# Antibody variants against a Bordetella carrier domain

An arginine stood out in the target site, set in a loop on a surface otherwise rich in acidic side chains. The target was a carrier domain-containing protein from Bordetella, and the binder was an antibody Fv.

Target sequence: MKNTSLEEFIESFLTACDFVEDVRVTGQSRFDEMADFDSLAMLGVIIMMEAEYGRPVTADKVFTLGTVGALHAYAQGAA

Starting heavy and light chains: VH: QITLKESGPTLVKPTQTLTLTCTVSGFSLSTSRMHWIRQPPGKALEWLGVIYPAGRKYYNAAFMSRLTITKDNSKNQVVLTMNNMDPVDTATYYCAREDAAAGALVYWGQGTLVTVSS VL: DIQMTQSPSSLSASVGDRVTITCKASQDIYDYLAWYQQKPGKAPKLLIYDASSRYTGVPDRFSGSGYGTDFTFTISSLQPEDIATYFCQQTANVLTTFGQGTKLEIK

This is the structural model for those sequences.
Amino acid sequence: MKNTSLEEFIESFLTACDFVEDVRVTGQSRFDEMADFDSLAMLGVIIMMEAEYGRPVTADKVFTLGTVGALHAYAQGAA
Amino acid sequence: QITLKESGPTLVKPTQTLTLTCTVSGFSLSTSRMHWIRQPPGKALEWLGVIYPAGRKYYNAAFMSRLTITKDNSKNQVVLTMNNMDPVDTATYYCAREDAAAGALVYWGQGTLVTVSS
Amino acid sequence: DIQMTQSPSSLSASVGDRVTITCKASQDIYDYLAWYQQKPGKAPKLLIYDASSRYTGVPDRFSGSGYGTDFTFTISSLQPEDIATYFCQQTANVLTTFGQGTKLEIK
């Protein structure tokens, strides 16, 4: 399990999503209010969570967590 | 206490390159998104660009060809370089730190007026 | 680029009046909008973020609302110290943009 700051996690998240547009992401960013967060971006996030953080997630879990900050906390071991 | 201060020349001739330095204290550049904004006298704010903690950069397309933002985390400095200055570039230049919770520009320097004139 | 159109460009009101300023985005920005106050010779000061959240220390008379493309900033009871120029800013895109500003004067 990789221990990273929120800003380091956001850099991995941005790389994983590979957005076409310059989507602004913060810890407060909501997945249901994120431009260009389509099925390809979600797949990138799922792969990143397993490969970099050892924490598998489903699309439903990502949306249940709701924000990038909550996803970061989950990557760090939160439930 | 968080502080930001812009420094550099106040007078630049047309075609010259402007270099401004934002010196910060009270926080780390390794965890902060740093922005440059300018304001021509009596006019609107114009966003110029941002540098992210890991060095990722984004620029306003209107300035992209002549604008560079760099930083040195160990010196607490963020540097704006703008080539080929023109009288229309006369403005007060600000550096600002994005607030992580608000996602907005909370911490600003005092600004420095740069005049571009023959 | 996401364009922010702010109106009015200037207005004059009396102490105690309710003042309303609007900001329209050229595309959906959800609630990612900030409002700033700028007094002459000073850097802007954040008042509202995420369309409706008041920043720490900002008086209750300042409020914001809106979602999508249409946003409103309100001063419920204008005070003499509220003389300033007010700016909106979209924060939905990394290429953030400001409205052109509203100059507020007191009669």

All structures were modelled, and every verdict on binding was a prediction from them, with nothing measured. Residues were numbered sequentially along each chain, without an antibody numbering scheme. Each candidate was made from, and compared with, the best design so far, called the template.

## Heavy Y58S

Serine replaced heavy Y58, a CDR-H2 tyrosine that rested against target D22. The candidate was predicted to grip the target far less firmly than the template. It could not be placed reliably on the target, so its contacts were unknown. Serine kept a hydroxyl, which suggested that the ring's bulk and reach were what mattered.

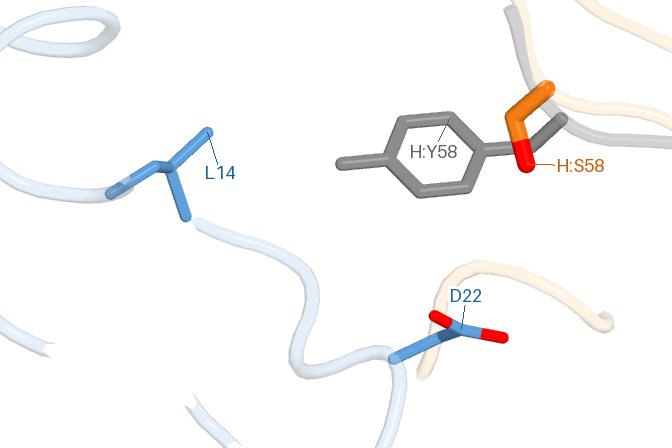
Heavy Y58S laid onto the template's pose, with the old side chain gray, the new one orange, and target L14 and D22 blue. In every panel, a dashed line is a polar contact in that particular model; the discussion ignores those that don't recur across predictions.

## Light Y32H

Light Y32, changed here to histidine, lay against target E33 and hydrogen-bonded from CDR-L1 to the backbone of target R30 and E33. By prediction, the variant bound much worse. No trustworthy pose emerged. The shorter histidine may have been unable to reach the backbone groups available to tyrosine.

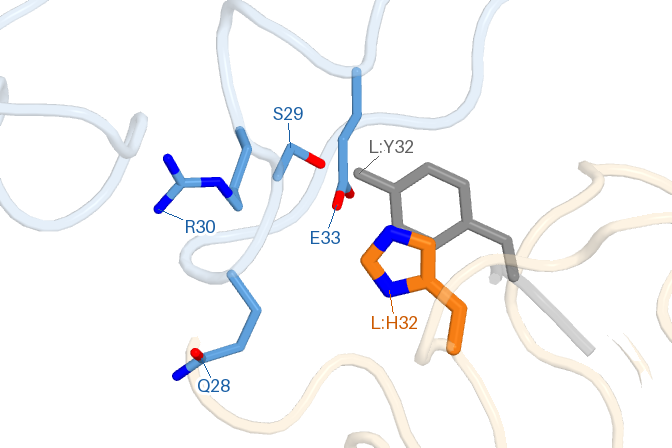
Light Y32H with target Q28, S29, R30 and E33.

## Heavy A100E

Glutamate replaced heavy A100 in CDR-H3, where alanine only grazed target T26 and Q28. The computed binding call was a large loss. The binder's placement was uncertain, but repulsion from nearby target E7 was a plausible cause.

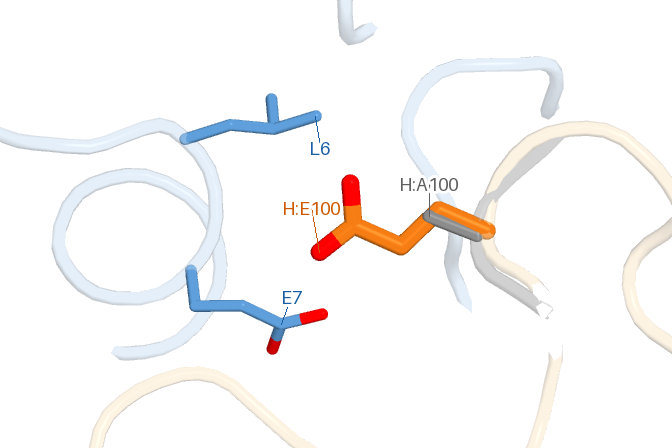
Heavy A100E laid onto the template's pose, with target L6 and E7.

## Light D31R

This replacement reversed the charge of light D31 in CDR-L1, which formed a salt bridge with target R30 but also sat near the acidic target E33. With arginine in place, the binder was predicted to bind more tightly, and it became the template.

The pairings swapped: light R31 bridged to target E33 and sat near the positive target R30. Elsewhere, heavy R56 gained packing on target E11 and light N93 a hydrogen bond to the backbone of target D22, while light T91 lost its packing on target R24. Each arrangement had one attraction and one repulsion, so the advantage may have come from a long, flexible side chain balancing them better.

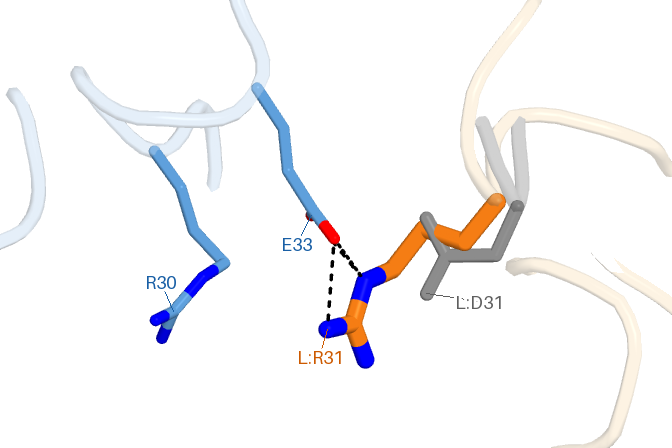
Light D31R with target R30 and E33.

## Heavy E98W

Tryptophan replaced heavy E98, the CDR-H3 glutamate that formed a salt bridge with target R24. The modelled effect was to reduce binding sharply. No dependable complex was obtained. Either the missing charge or the added bulk could have been responsible.

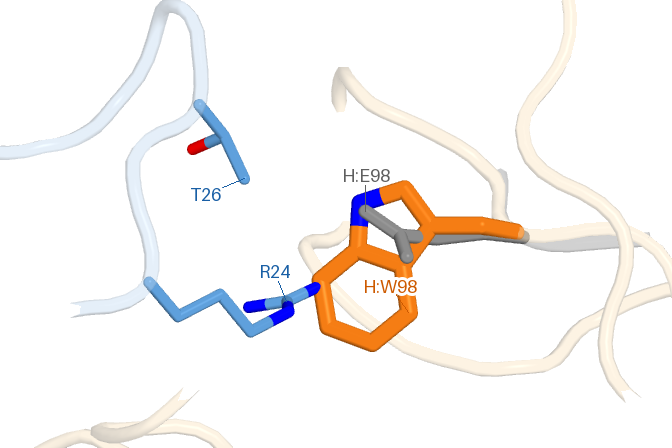
Heavy E98W laid onto the template's pose, with target R24 and T26.

## Light V94Y

Light V94 in CDR-L3 became tyrosine. The valine had packed against target D22 and R24, with a backbone-to-backbone hydrogen bond to the former. Predicted affinity came out far behind the template's.

Tyrosine kept the backbone bond and packing at target D22 and added another hydrogen bond there, but no longer leaned on target R24. Light N93 lost its bond to target D22, and heavy A54 its packing on target E11. The large ring probably fitted this loop poorly, at a cost the extra bond could not repay.

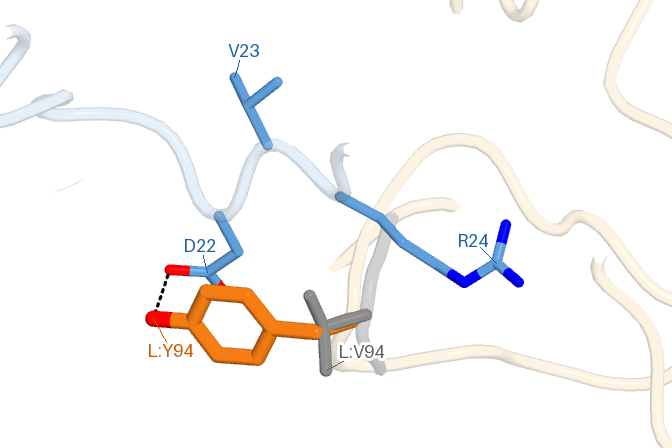
Light V94Y with target D22, V23 and R24.

## Heavy A101S

Serine added a hydroxyl at heavy A101, a CDR-H3 residue in faint contact with target Q28. The candidate was expected to grip about as firmly as the template, which was retained. Serine made the same faint contact, and its hydroxyl apparently found no useful partner.

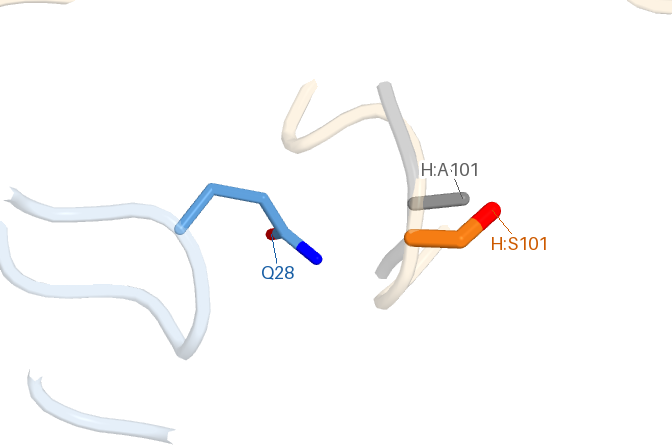
Heavy A101S with target Q28.

## Heavy E98A

Heavy E98, the salt-bridge partner of target R24, was trimmed to alanine. The variant was predicted to bind far worse. Its pose was unresolved. Since a small residue fared poorly just as tryptophan had, loss of the carboxylate was a likelier explanation than crowding alone.

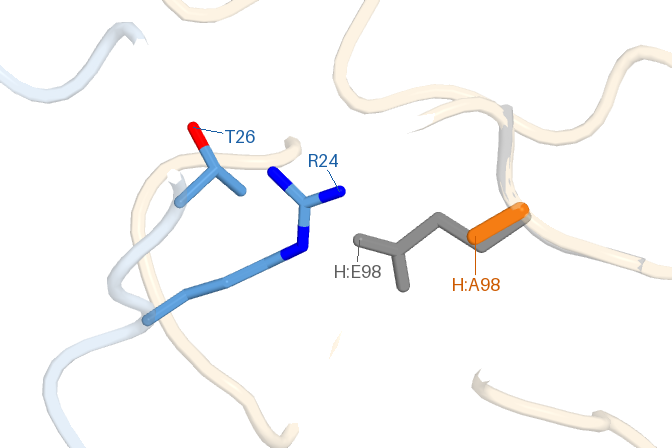
Heavy E98A laid onto the template's pose, with target R24 and T26.

## Light N93T

Threonine replaced light N93 in CDR-L3, which touched target D22 and hydrogen-bonded to its backbone. The binding prediction was a loss.

Threonine made neither contact and only brushed target R24. Heavy R56 lost its packing on target E11 and L14, although the backbone of heavy A101 gained a bond to target Q28. Branching close to the backbone may have kept threonine from presenting its hydroxyl to the target loop.

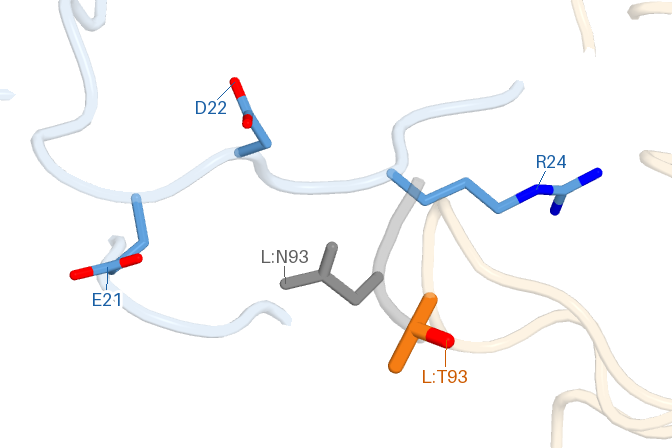
Light N93T with target E21, D22 and R24.

## Light Y30R

Light Y30, whose ring lay across target E33 and M34 from CDR-L1, became arginine. With this replacement, the binder was modelled as binding more loosely.

Arginine still touched target E33, but formed no salt bridge and lost target M34. Heavy-chain contacts shifted too: heavy R33 lost its salt bridge with target E7, heavy P53 moved from target E7 to E11, and heavy R56 gained a bridge to target D22. The ring had probably helped seat the whole binder.

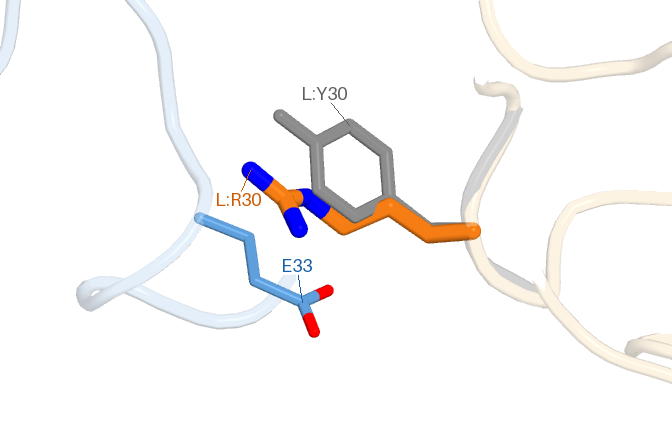
Light Y30R with target E33, the template laid onto the candidate's pose.

## Heavy A100F

Phenylalanine replaced heavy A100, which in this template just skimmed target Q28. It did essentially nothing to predicted binding and was not carried forward. The ring packed against target E7. There seemed to be room here, which pointed to charge more than size as glutamate's earlier problem.

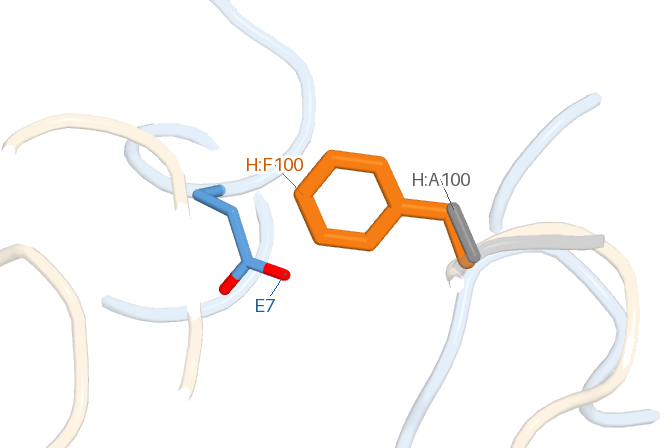
Heavy A100F with target E7.

## Heavy R33I

Isoleucine replaced heavy R33 in CDR-H1. The arginine had packed and formed a salt bridge with target E7, hydrogen-bonded to the backbone of target V25, and sat near the positive target R24. Predicted affinity came out far ahead, and this candidate, which also carried light D31R, became the template.

Isoleucine kept only the packing on target E7. Heavy Y52 now settled against target E11 and L14, and heavy T31 against target E8. Some contacts disappeared, including the salt bridge from heavy R56 to target E11. Relief of repulsion near target R24, together with new packing on the helix, probably outweighed the lost polar contacts.

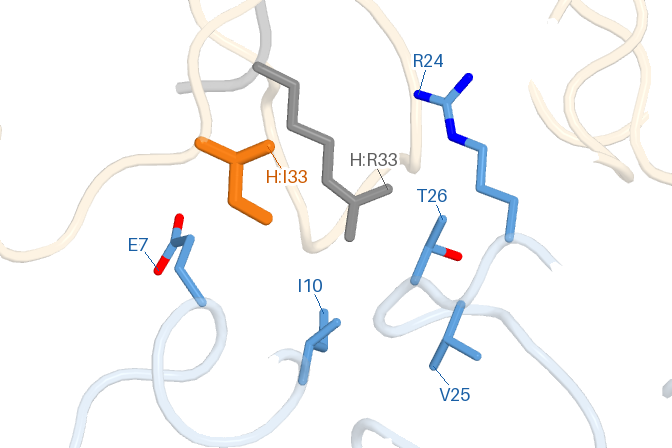
Heavy R33I with target E7, I10, R24, V25 and T26.

## Light N93S

Light N93, still touching target D22 and bonded to its backbone, was shortened to serine. The computed grip was about as firm as before, and the template stayed. Serine lost the packing but, unlike threonine, kept the hydrogen bond. An unbranched-looking fit close to the backbone, with that bond intact, appeared sufficient in this template.

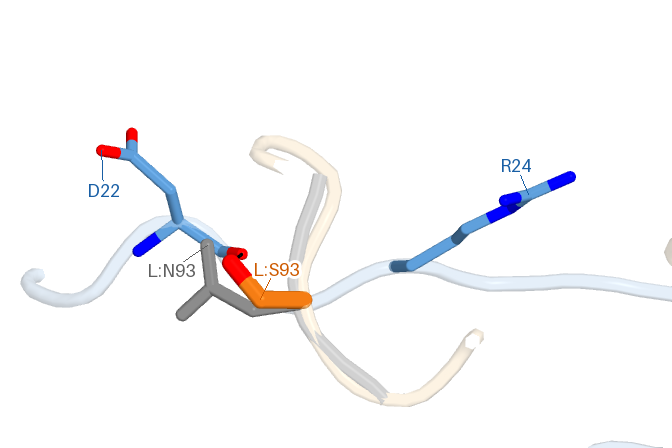
Light N93S with target D22 and R24.

## Light L95V

Valine replaced light L95, a CDR-L3 residue that hardly reached target D22. The variant was predicted to bind about equally and was set aside. Valine's contact was just as marginal, suggesting that neither side chain contributed much directly.

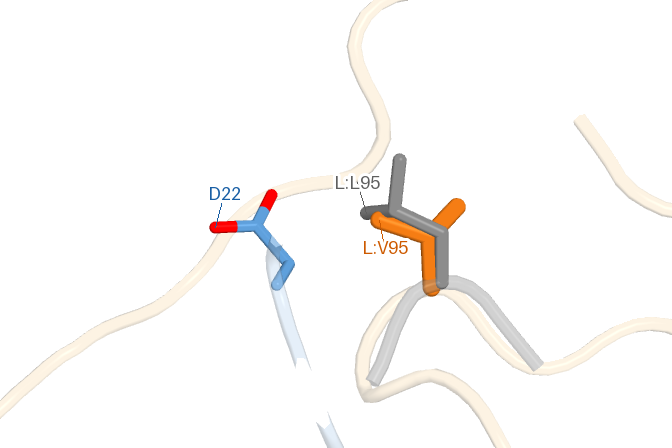
Light L95V with target D22.

## Heavy E98Y

Tyrosine took the place of heavy E98, which was still paired with target R24. The computed call was a large loss of binding. No reliable pose was found. Alanine, tryptophan and now a hydroxyl-bearing ring had all fallen far short, consistent with a need for negative charge here.

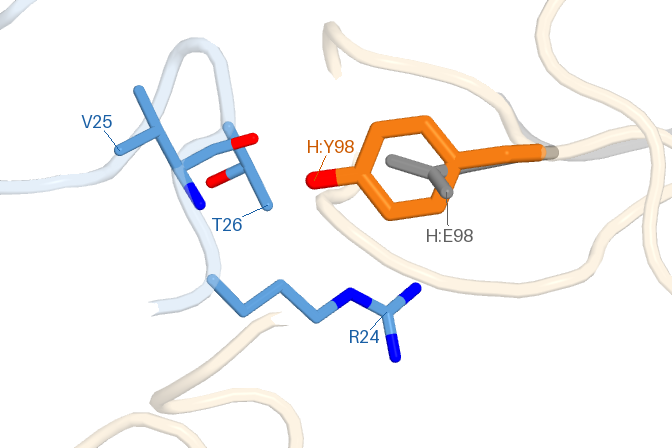
Heavy E98Y laid onto the template's pose, with target R24, V25 and T26.

## Light A92K

Lysine replaced light A92 in CDR-L3, whose backbone hydrogen-bonded to that of target R24. Once it was introduced, the binder was predicted to bind more tightly, and it became the template.

The backbone bond was gone, and lysine scarcely met target R24. New hydrogen bonds joined the backbone of heavy A100 to target E7, and light R31 to the backbone of target Q28. However, heavy D99 came near the like-charged target E7, and light Y32 and Y67 each lost a contact with target E33. Lysine's own contacts did not explain the gain, which may have reflected a resettling of the interface.

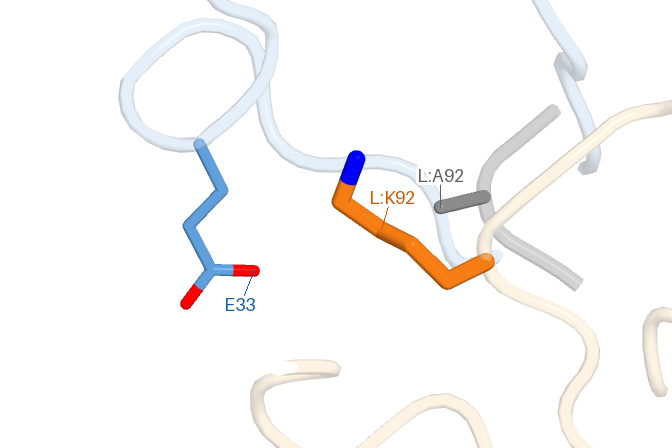
Light A92K with target E33.

## Light D31R, heavy R33I and light A92K together

The best design carried these three replacements and was predicted to bind far better than the start.

Final heavy and light chains: VH: QITLKESGPTLVKPTQTLTLTCTVSGFSLSTSIMHWIRQPPGKALEWLGVIYPAGRKYYNAAFMSRLTITKDNSKNQVVLTMNNMDPVDTATYYCAREDAAAGALVYWGQGTLVTVSS VL: DIQMTQSPSSLSASVGDRVTITCKASQDIYRYLAWYQQKPGKAPKLLIYDASSRYTGVPDRFSGSGYGTDFTFTISSLQPEDIATYFCQQTKNVLTTFGQGTKLEIK

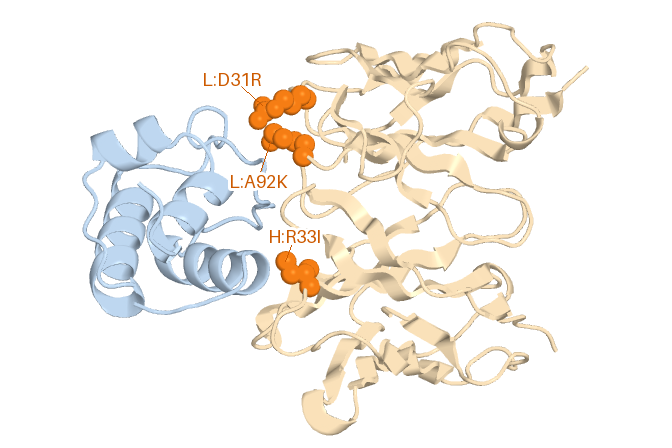
The whole final complex, with the target pale blue, the binder pale orange, and side chains that differ from the start as orange spheres.

## What the predictions favored

At target R24, the predictions favored a glutamate at heavy 98 to form a salt bridge, with no competing positive charge at heavy 33. Isoleucine served better there, lying against target E7 while heavy Y52, P53 and R56 covered more of the helix.

Around target D22, they favored tyrosine at heavy 58, a compact valine at light 94, and asparagine or serine at light 93. Around target E33, they favored tyrosines at light 30 and 32 flanking an arginine at light 31. Lysine was preferred to alanine at light 92 for unclear reasons, while heavy 101 and light 95 tolerated conservative replacements.

The changes to avoid, by prediction, were removing the charge at heavy 98, placing glutamate at heavy 100, giving up the tested interface tyrosines, and putting a large ring at light 94 or threonine at light 93. Despite the acidic site, arginine helped only selectively, and each charge had to be weighed against all its neighbors and the packing it displaced.